Sequence changes in a minibinder against a Veg family protein

The target was a Veg family protein from Bacillota.

Target sequence: MQENNLIQAIRSEVEQNIGRTVVVRADKGRKRIVTKEGVIENAFDDVFTVRISNSFDMERTVSYTYTDVLTSTVKLTVY

Starting binder sequence: MIRIKPQEKDDIEIPVYYDKDKGPILIVMRDGDPEGVVIPLSDDQVKKDANGNIYAELRDEDVKSDEQREVLDELLKKLEQ

Modelled complex:
């Protein structure tokens, strides 16, 4: 399967799960693995956004790229 | 694309995305960090130049946190290179 087809499949899965809870595992390099929980908010051509569910009163939106999902730099678990 | 409102300097091209619920947003990513910072903009902050290029004007009041300012400052330094 070509890389472009894999990216499109990832984008489609993210689009289908807008509004769903997701756990995101991001490898930030230098032995830092960060895991966050949020809701998939929007999907654009090359990036998607997640509204992070902060257990305190803060709400913020972050982004990840489909390429980073393809390379496993970012791993998604949709609930 | 984003153009920080410089005093007398060149445009900086950073993409602006349009979210159907939040309107225009700016996404800023740092090298080595797969997680981007999302900064919502108001409609009056997104402009077009004479060539039709879209840019954004940010003011001190638009930067709500020290984290956002650090990310923006890092981006501006890199774009000056």
């Amino acid at each position: 399967m070509q890389e472009n087809n894999l990216i499109q499949a990832i984008r489609s899965e993210v689009e289908q799960n807008i509004g769903r809870t997701v756990v995101v595992r991001a490898d930030k390099g230098r032995k830092r693995i960060v895991t966050k929980e949020g809701v998939i908010e929007n999907a654009f051509d090359d990036v998607f956004t997640v509204r992070i569910s902060n257990s305190f009163d803060m709400e913020r939106t972050v982004s990840y790229t489909y390429t980073d999902v393809l390379t496993s730099t970012v791993k998604l678990t949709v609930y | 694309m984003i153009r920080i409102k410089p005093q007398e300097k060149d445009d900086i091209e950073i993409p602006v995305y349009y979210d159907k619920d939040k309107g225009p947003i700016l996404i800023v990513m740092r090298d080595g960090d797969p997680e981007g910072v999302v900064i919502p903009l108001s409609d009056d902050q997104v402009k077009k130049d004479a060539n039709g290029n879209i840019y954004a004007e940010l003011r001190d009041e638009d930067v709500k946190s020290d984290e956002q300012r650090e990310v923006l400052d890092e981006l501006l330094k890199k774009l000056e290179q």

All structures and changes in binding were computed predictions for each variant, not measurements.

In step 1, we assessed Y17H+G32D+E35W+V38Q; the binder was predicted to underperform the starting design by a wide margin. Originally, binder Y17 had rested on target F44 and V47, binder E35 had formed salt bridges with target K28 and K36, and binder V38 had packed against target T61 and V62. Binder G32 had only grazed the target. The variant had no reliable bound structure. Losing an acid beside two lysines may have hurt, but no single change could be blamed, and the starting design remained the running best.

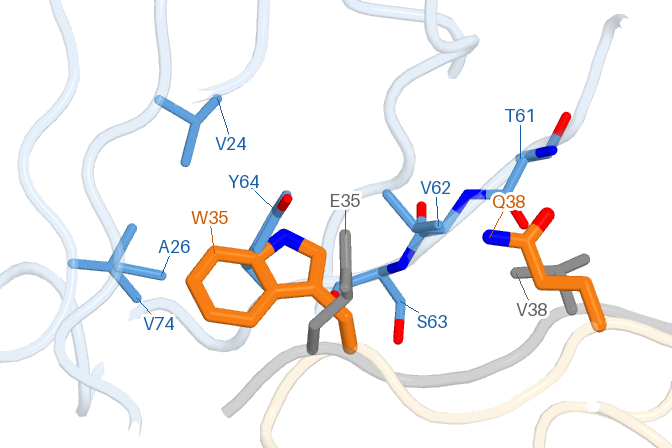
Binder changes E35W+V38Q overlaid on the earlier pose near target T61, V62 and Y64, with old side chains in gray, new ones in orange and target residues in blue. These views use one predicted model apiece and draw its polar contacts as dashes; only those that persist from model to model count as bonds in the text.

In step 2, our calculations indicated that E35D was about neutral toward complex formation. In this binder loop, aspartate retained the salt bridges to target K28 and K36, the packing against target V62 and Y64, and the hydrogen bond to Y64. Packing against target K36 disappeared, as did one hydrogen bond from binder G36 to target S63. The shorter acid appeared to be an adequate substitute, but it was not adopted.

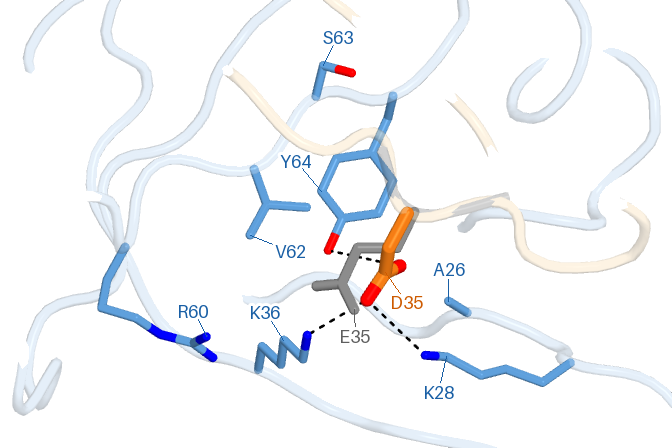
Binder change E35D beside target K28, K36, V62 and Y64.

Carrying E35D+L76I in step 3, the binder was essentially unchanged in predicted binding relative to the running best. Binder D35 made the same contacts as in step 2. Position 76, in the binder's helix, had no lasting contact with the target as either leucine or isoleucine, consistent with a neutral exchange. The pair was not kept.

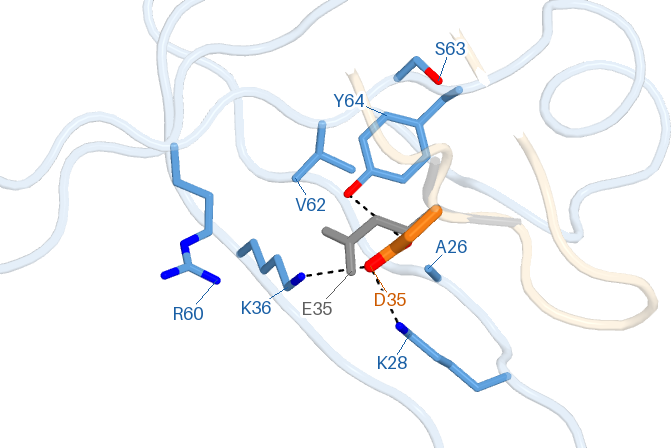
Binder change E35D with target K28, K36, S63 and Y64.

In step 4, we assessed D19L+D33P+E35Y+V38I; the binder was predicted to fall far below the running best. The changes removed three binder acids: D19, which had hydrogen-bonded to target N42, and D33 and E35, which had both paired with target K28. The variant could not be placed on the target with confidence. Stripping negative charge from the loop facing the target's lysines was a plausible cause, although the changes at binder positions 19 and 38 may also have contributed. None was retained.

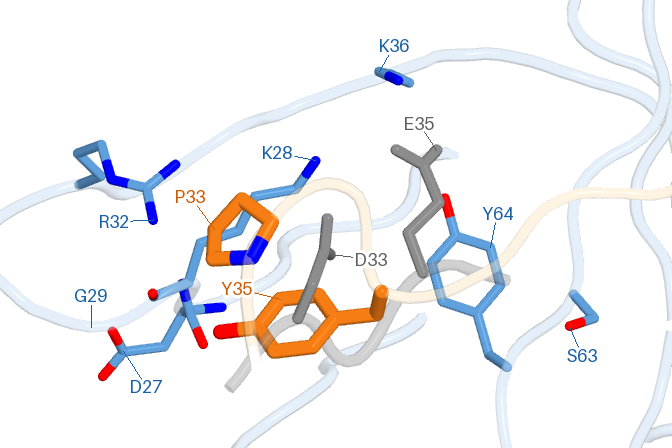
Binder changes E35Y+D33P overlaid on the earlier pose near target K28, K36 and Y64.

In step 5, our calculations indicated that E13K+P15L+D19S+E35D favored complex formation, and this variant became the running best. Two binder strand positions that had lacked stable contacts now reached the target: K13 formed a salt bridge with target D46, and L15 packed against target V47. Binder S19 only brushed target N42 and F44, giving up the aspartate's hydrogen bond, while binder D35 preserved both salt bridges. Binder M29, P34 and V38 also gained packing contacts. Leucine suits a strand better than proline and could cover the nonpolar valine, which may explain part of the gain, but its contribution was not isolated.

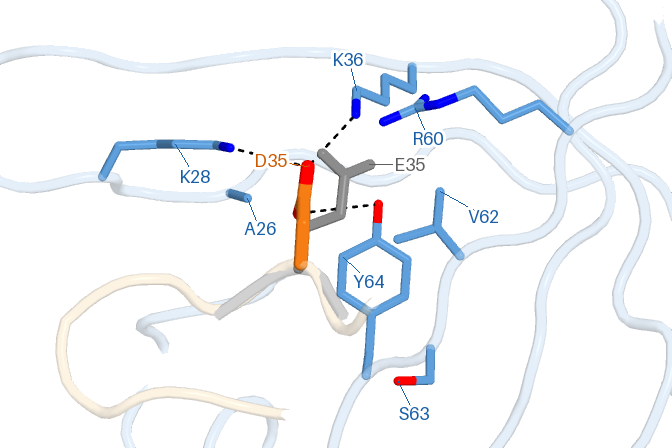
Binder change E35D among target A26, K28, K36 and Y64.

Carrying K13S+L15G+D33K+D35L in step 6, the binder was severely impaired in predicted binding relative to the running best, and the changes were discarded. They removed the side chains that had met target D46 and V47, along with both loop acids. No dependable bound structure emerged. A lysine at binder position 33 might be repelled by target K28, and glycine offers no side chain for packing, but these effects could not be separated.

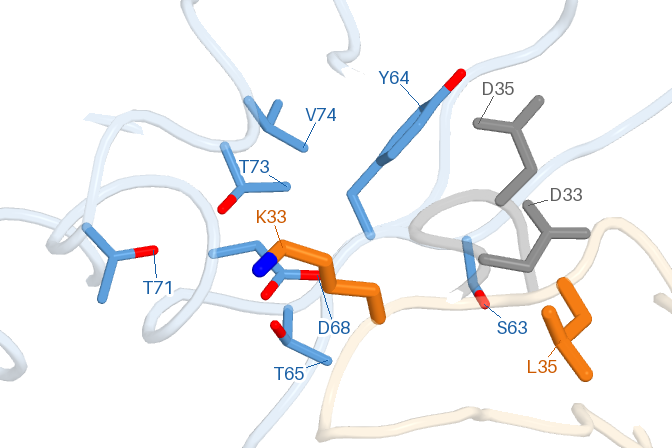
Binder changes D35L+D33K overlaid on the earlier pose near target Y64, T73 and V74.

In step 7, we assessed E57D; the binder was predicted to perform like the running best, which stayed in place. Neither acid at this binder strand position engaged the target consistently. The salt bridge from binder K13 to target D46 was lost without evident cost, suggesting that it contributed little.

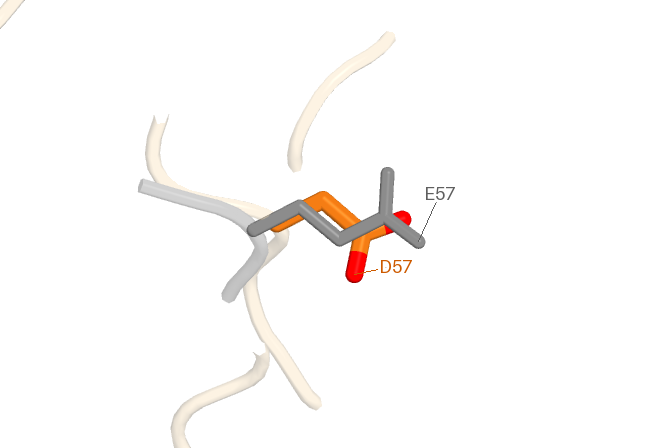
Binder change E57D, with no target residue close enough to be drawn.

In step 8, our calculations indicated that L15F+K22L favored complex formation, and both changes were carried forward. Binder F15 packed against target D46 as well as V47, whereas leucine had reached only V47. At binder position 22, a salt bridge to target E41 gave way to packing against target T61. Elsewhere, the binder lost the K13 salt bridge and the D35 hydrogen bond, and its D21 lay near the like-charged target E41. Broader packing along the binder's strands apparently outweighed these polar losses, although this step did not show which change mattered more.

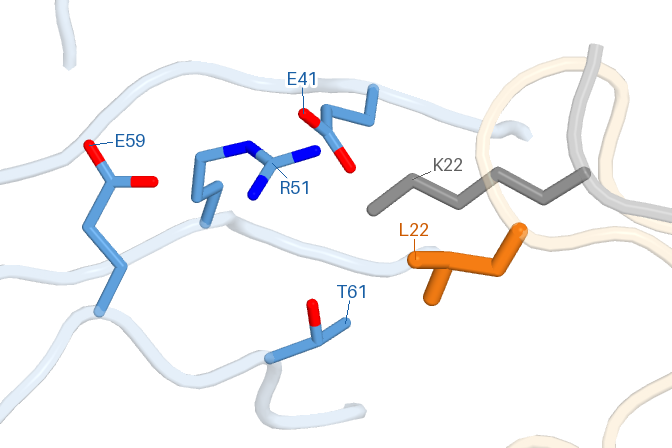
Binder change K22L near target E41, R51, E59 and T61.

Carrying Q7G in step 9, the binder was improved in predicted binding and became the running best. Neither glutamine nor glycine at this binder strand position made a persistent contact with the target, and no contacts changed elsewhere. The contacts therefore did not explain the gain.

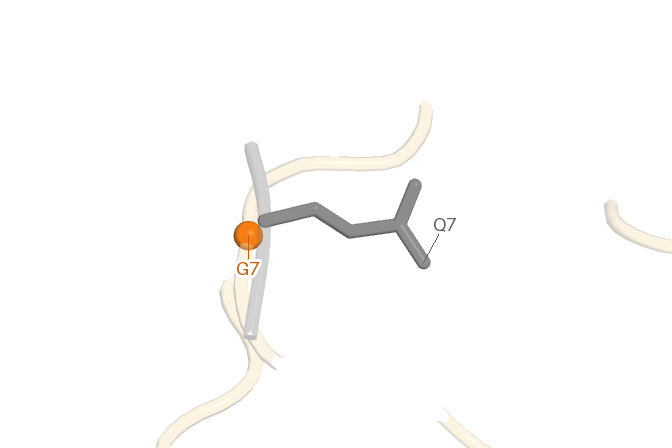
Binder change Q7G, with no target residue within drawing range.

In step 10, we assessed F15L+D21N; the binder was predicted to underperform the running best, and the pair was rejected. Asparagine at binder position 21 removed the like-charge pairing with target E41 and made only a glancing contact there. Binder L15 held on to target V47 but not D46, and binder M29 shifted from target S63 and Y64 toward V47. Any relief of repulsion seemed insufficient to offset the altered packing.

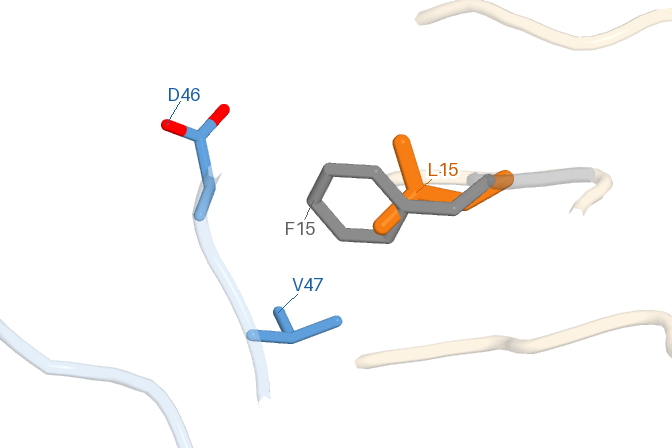
Binder change F15L beside target D46 and V47.

In step 11, our calculations indicated that F15L+D33P+V37A+K64I strongly disfavored complex formation, so the running best stood. The binder gave up both the ring that had covered target D46 and V47 and an acid paired with target K28. Binder V37 had only skimmed target S63, and binder K64 had made no stable contact. The first two changes were thus the more obvious suspects, but there was no trustworthy bound structure to confirm this.

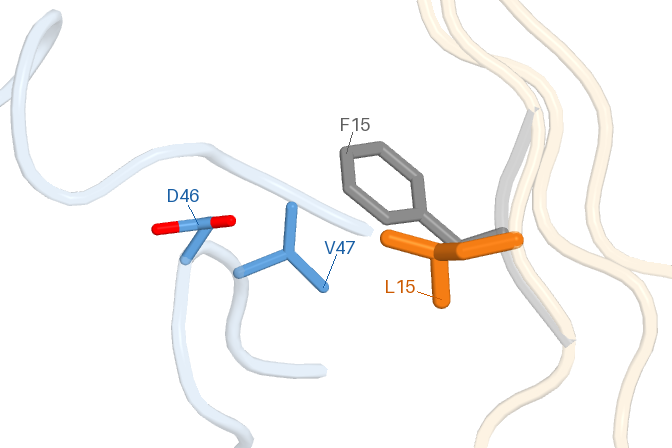
Binder change F15L overlaid on the earlier pose at target D46 and V47.

Carrying D21N+D44V in step 12, the binder was greatly impaired in predicted binding relative to the running best, and neither change was kept. Both replaced acids in binder loops: D21 had sat close to target E41, and D44 had no regular partner on the target. The variant's placement was uncertain, and the earlier contacts did not account for so large a loss.

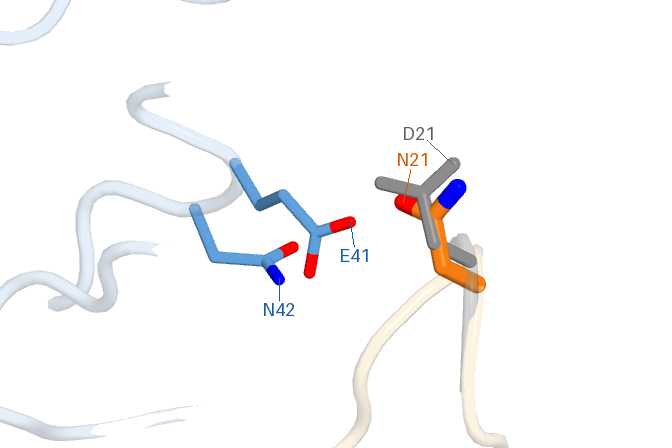
Binder change D21N near target E41 and N42.

In step 13, we assessed S19L+I27F+P34K+G36W; the binder was predicted to perform far worse than the running best and was set aside. In the running best, binder S19 had hydrogen-bonded to target N42, binder I27 had packed against target F44 and S63, and binder P34 had rested on target A26, K28 and T73. Binder G36 had paired backbone to backbone with target S63. No convincing complex was obtained for the variant. Bulky rings may have crowded the closely paired strands, and the new lysine may have been unfavorable beside target K28.

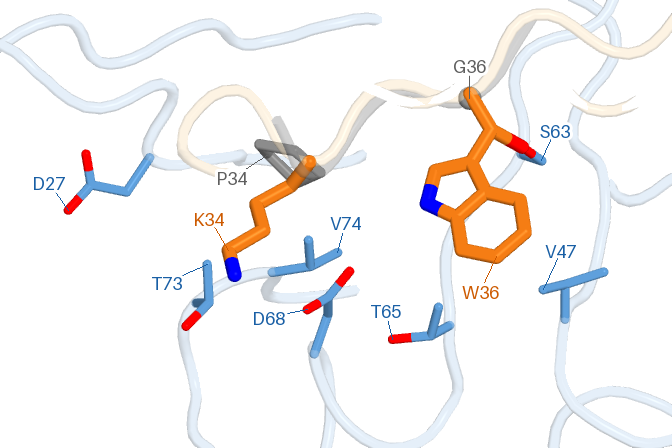
Binder changes P34K+G36W with target D27, S63, T65 and T73.

In step 14, our calculations indicated that K20H+D21N+D33Q+V38Y heavily disfavored complex formation, and the running best was retained. Binder K20 and D21 had lain near target N42 and E41, respectively. Glutamine at binder position 33 could not reproduce the salt bridge to target K28, and tyrosine may have been too large where binder V38 had fitted against target T61, V62 and S63. Both explanations remained tentative without a reliable bound structure.

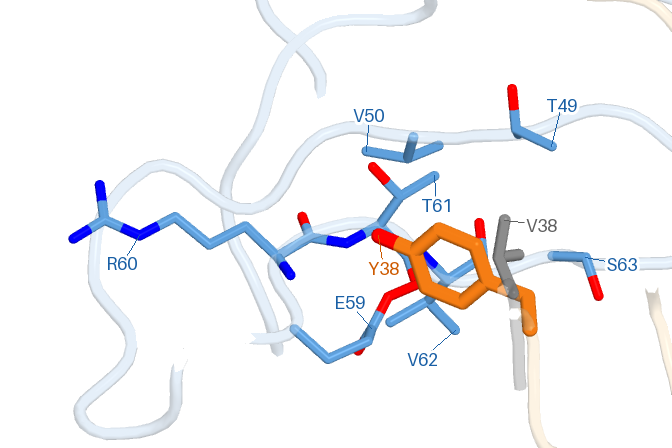
Binder change V38Y overlaid on the earlier pose near target T61, V62 and S63.

Carrying Y18Q+S19H+I27V+D33N in step 15, the binder was much weaker in predicted binding than the running best and was not adopted. Binder H19 hydrogen-bonded to target E41, N42 and T49, where serine had bonded only to N42, and binder position 18 stayed in marginal contact with target F44. However, binder V27 lost the isoleucine's packing against target F44 and S63, and binder N33 lost the salt bridge to target K28. The added hydrogen bonds apparently did not compensate, although the histidine itself could also have been unfavorable.

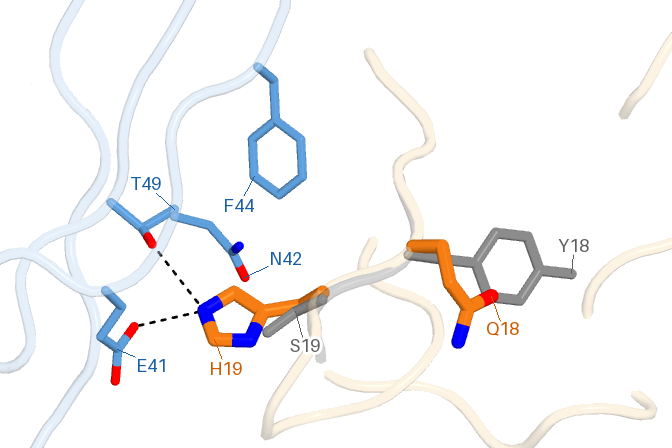
Binder changes S19H+Y18Q near target E41, N42, F44 and T49.

In step 16, we assessed F15L+D44V; the binder was predicted to trail the running best by a large margin, and the pair was dropped. Binder L15 again lost contact with target D46, binder M29 left target S63 and Y64, and binder P34 left target A26. New contacts from binder Y17 to target D45 and from binder D35 to target K28 did not rescue the design. Binder position 44 still made no lasting contact, yet D44V had now appeared in two large declines.

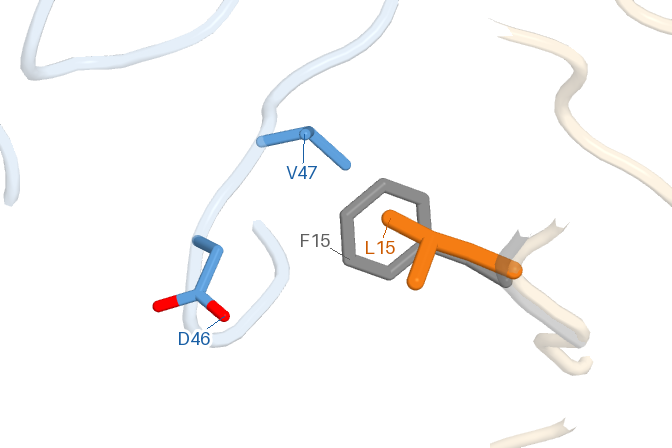
Binder change F15L next to target D46 and V47.

In step 17, our calculations indicated that F15L alone disfavored complex formation, so phenylalanine was retained. Leucine packed only against target V47, while binder L22 lost its contact with target T61 and binder M29 moved from target S63 and Y64 to V47. This isolated the benefit of the ring, which may also have supported packing elsewhere. The decline resembled that in step 10, suggesting little effect of D21N. It was smaller than that in step 16, implicating D44V for reasons the contacts did not reveal.

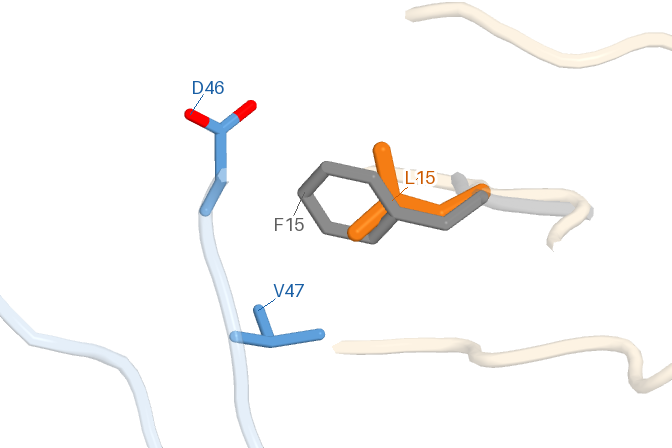
Binder change F15L with target D46 and V47.

The best design overall came from step 9. It carried Q7G+E13K+P15F+D19S+K22L+E35D, had a confidently modelled interface, and was predicted to bind far better than the starting design.

Final binder sequence: MIRIKPGEKDDIKIFVYYSKDLGPILIVMRDGDPDGVVIPLSDDQVKKDANGNIYAELRDEDVKSDEQREVLDELLKKLEQ

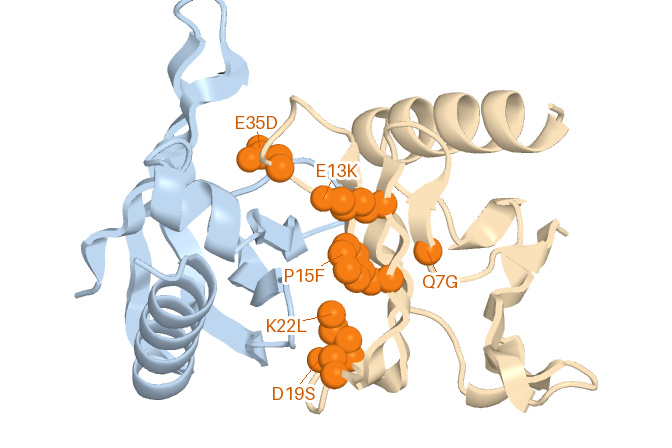
The whole final complex, with the target in pale blue, the binder in pale orange and side chains that differ from the start as orange spheres.

Against this target, the predictions favored nonpolar strands beside an acidic loop. Binder F15, Y17, I25 and I27 covered the patch around target F44 and V47, with phenylalanine preferred over leucine at position 15. Binder L22, M29 and V38 packed along target T61 to T65, and the small binder G36 paired with the backbone of target S63. In the binder loop, P34 supplied packing, while D33 and either acid at position 35 complemented the target's lysines K28 and K36. Away from the interface, the predictions favored glycine at binder position 7 and aspartate over valine at position 44. They disfavored every variant that removed the acid at binder position 33 or 35, or that replaced binder I27, G36 or V38, although those changes were only ever tested in combination with others.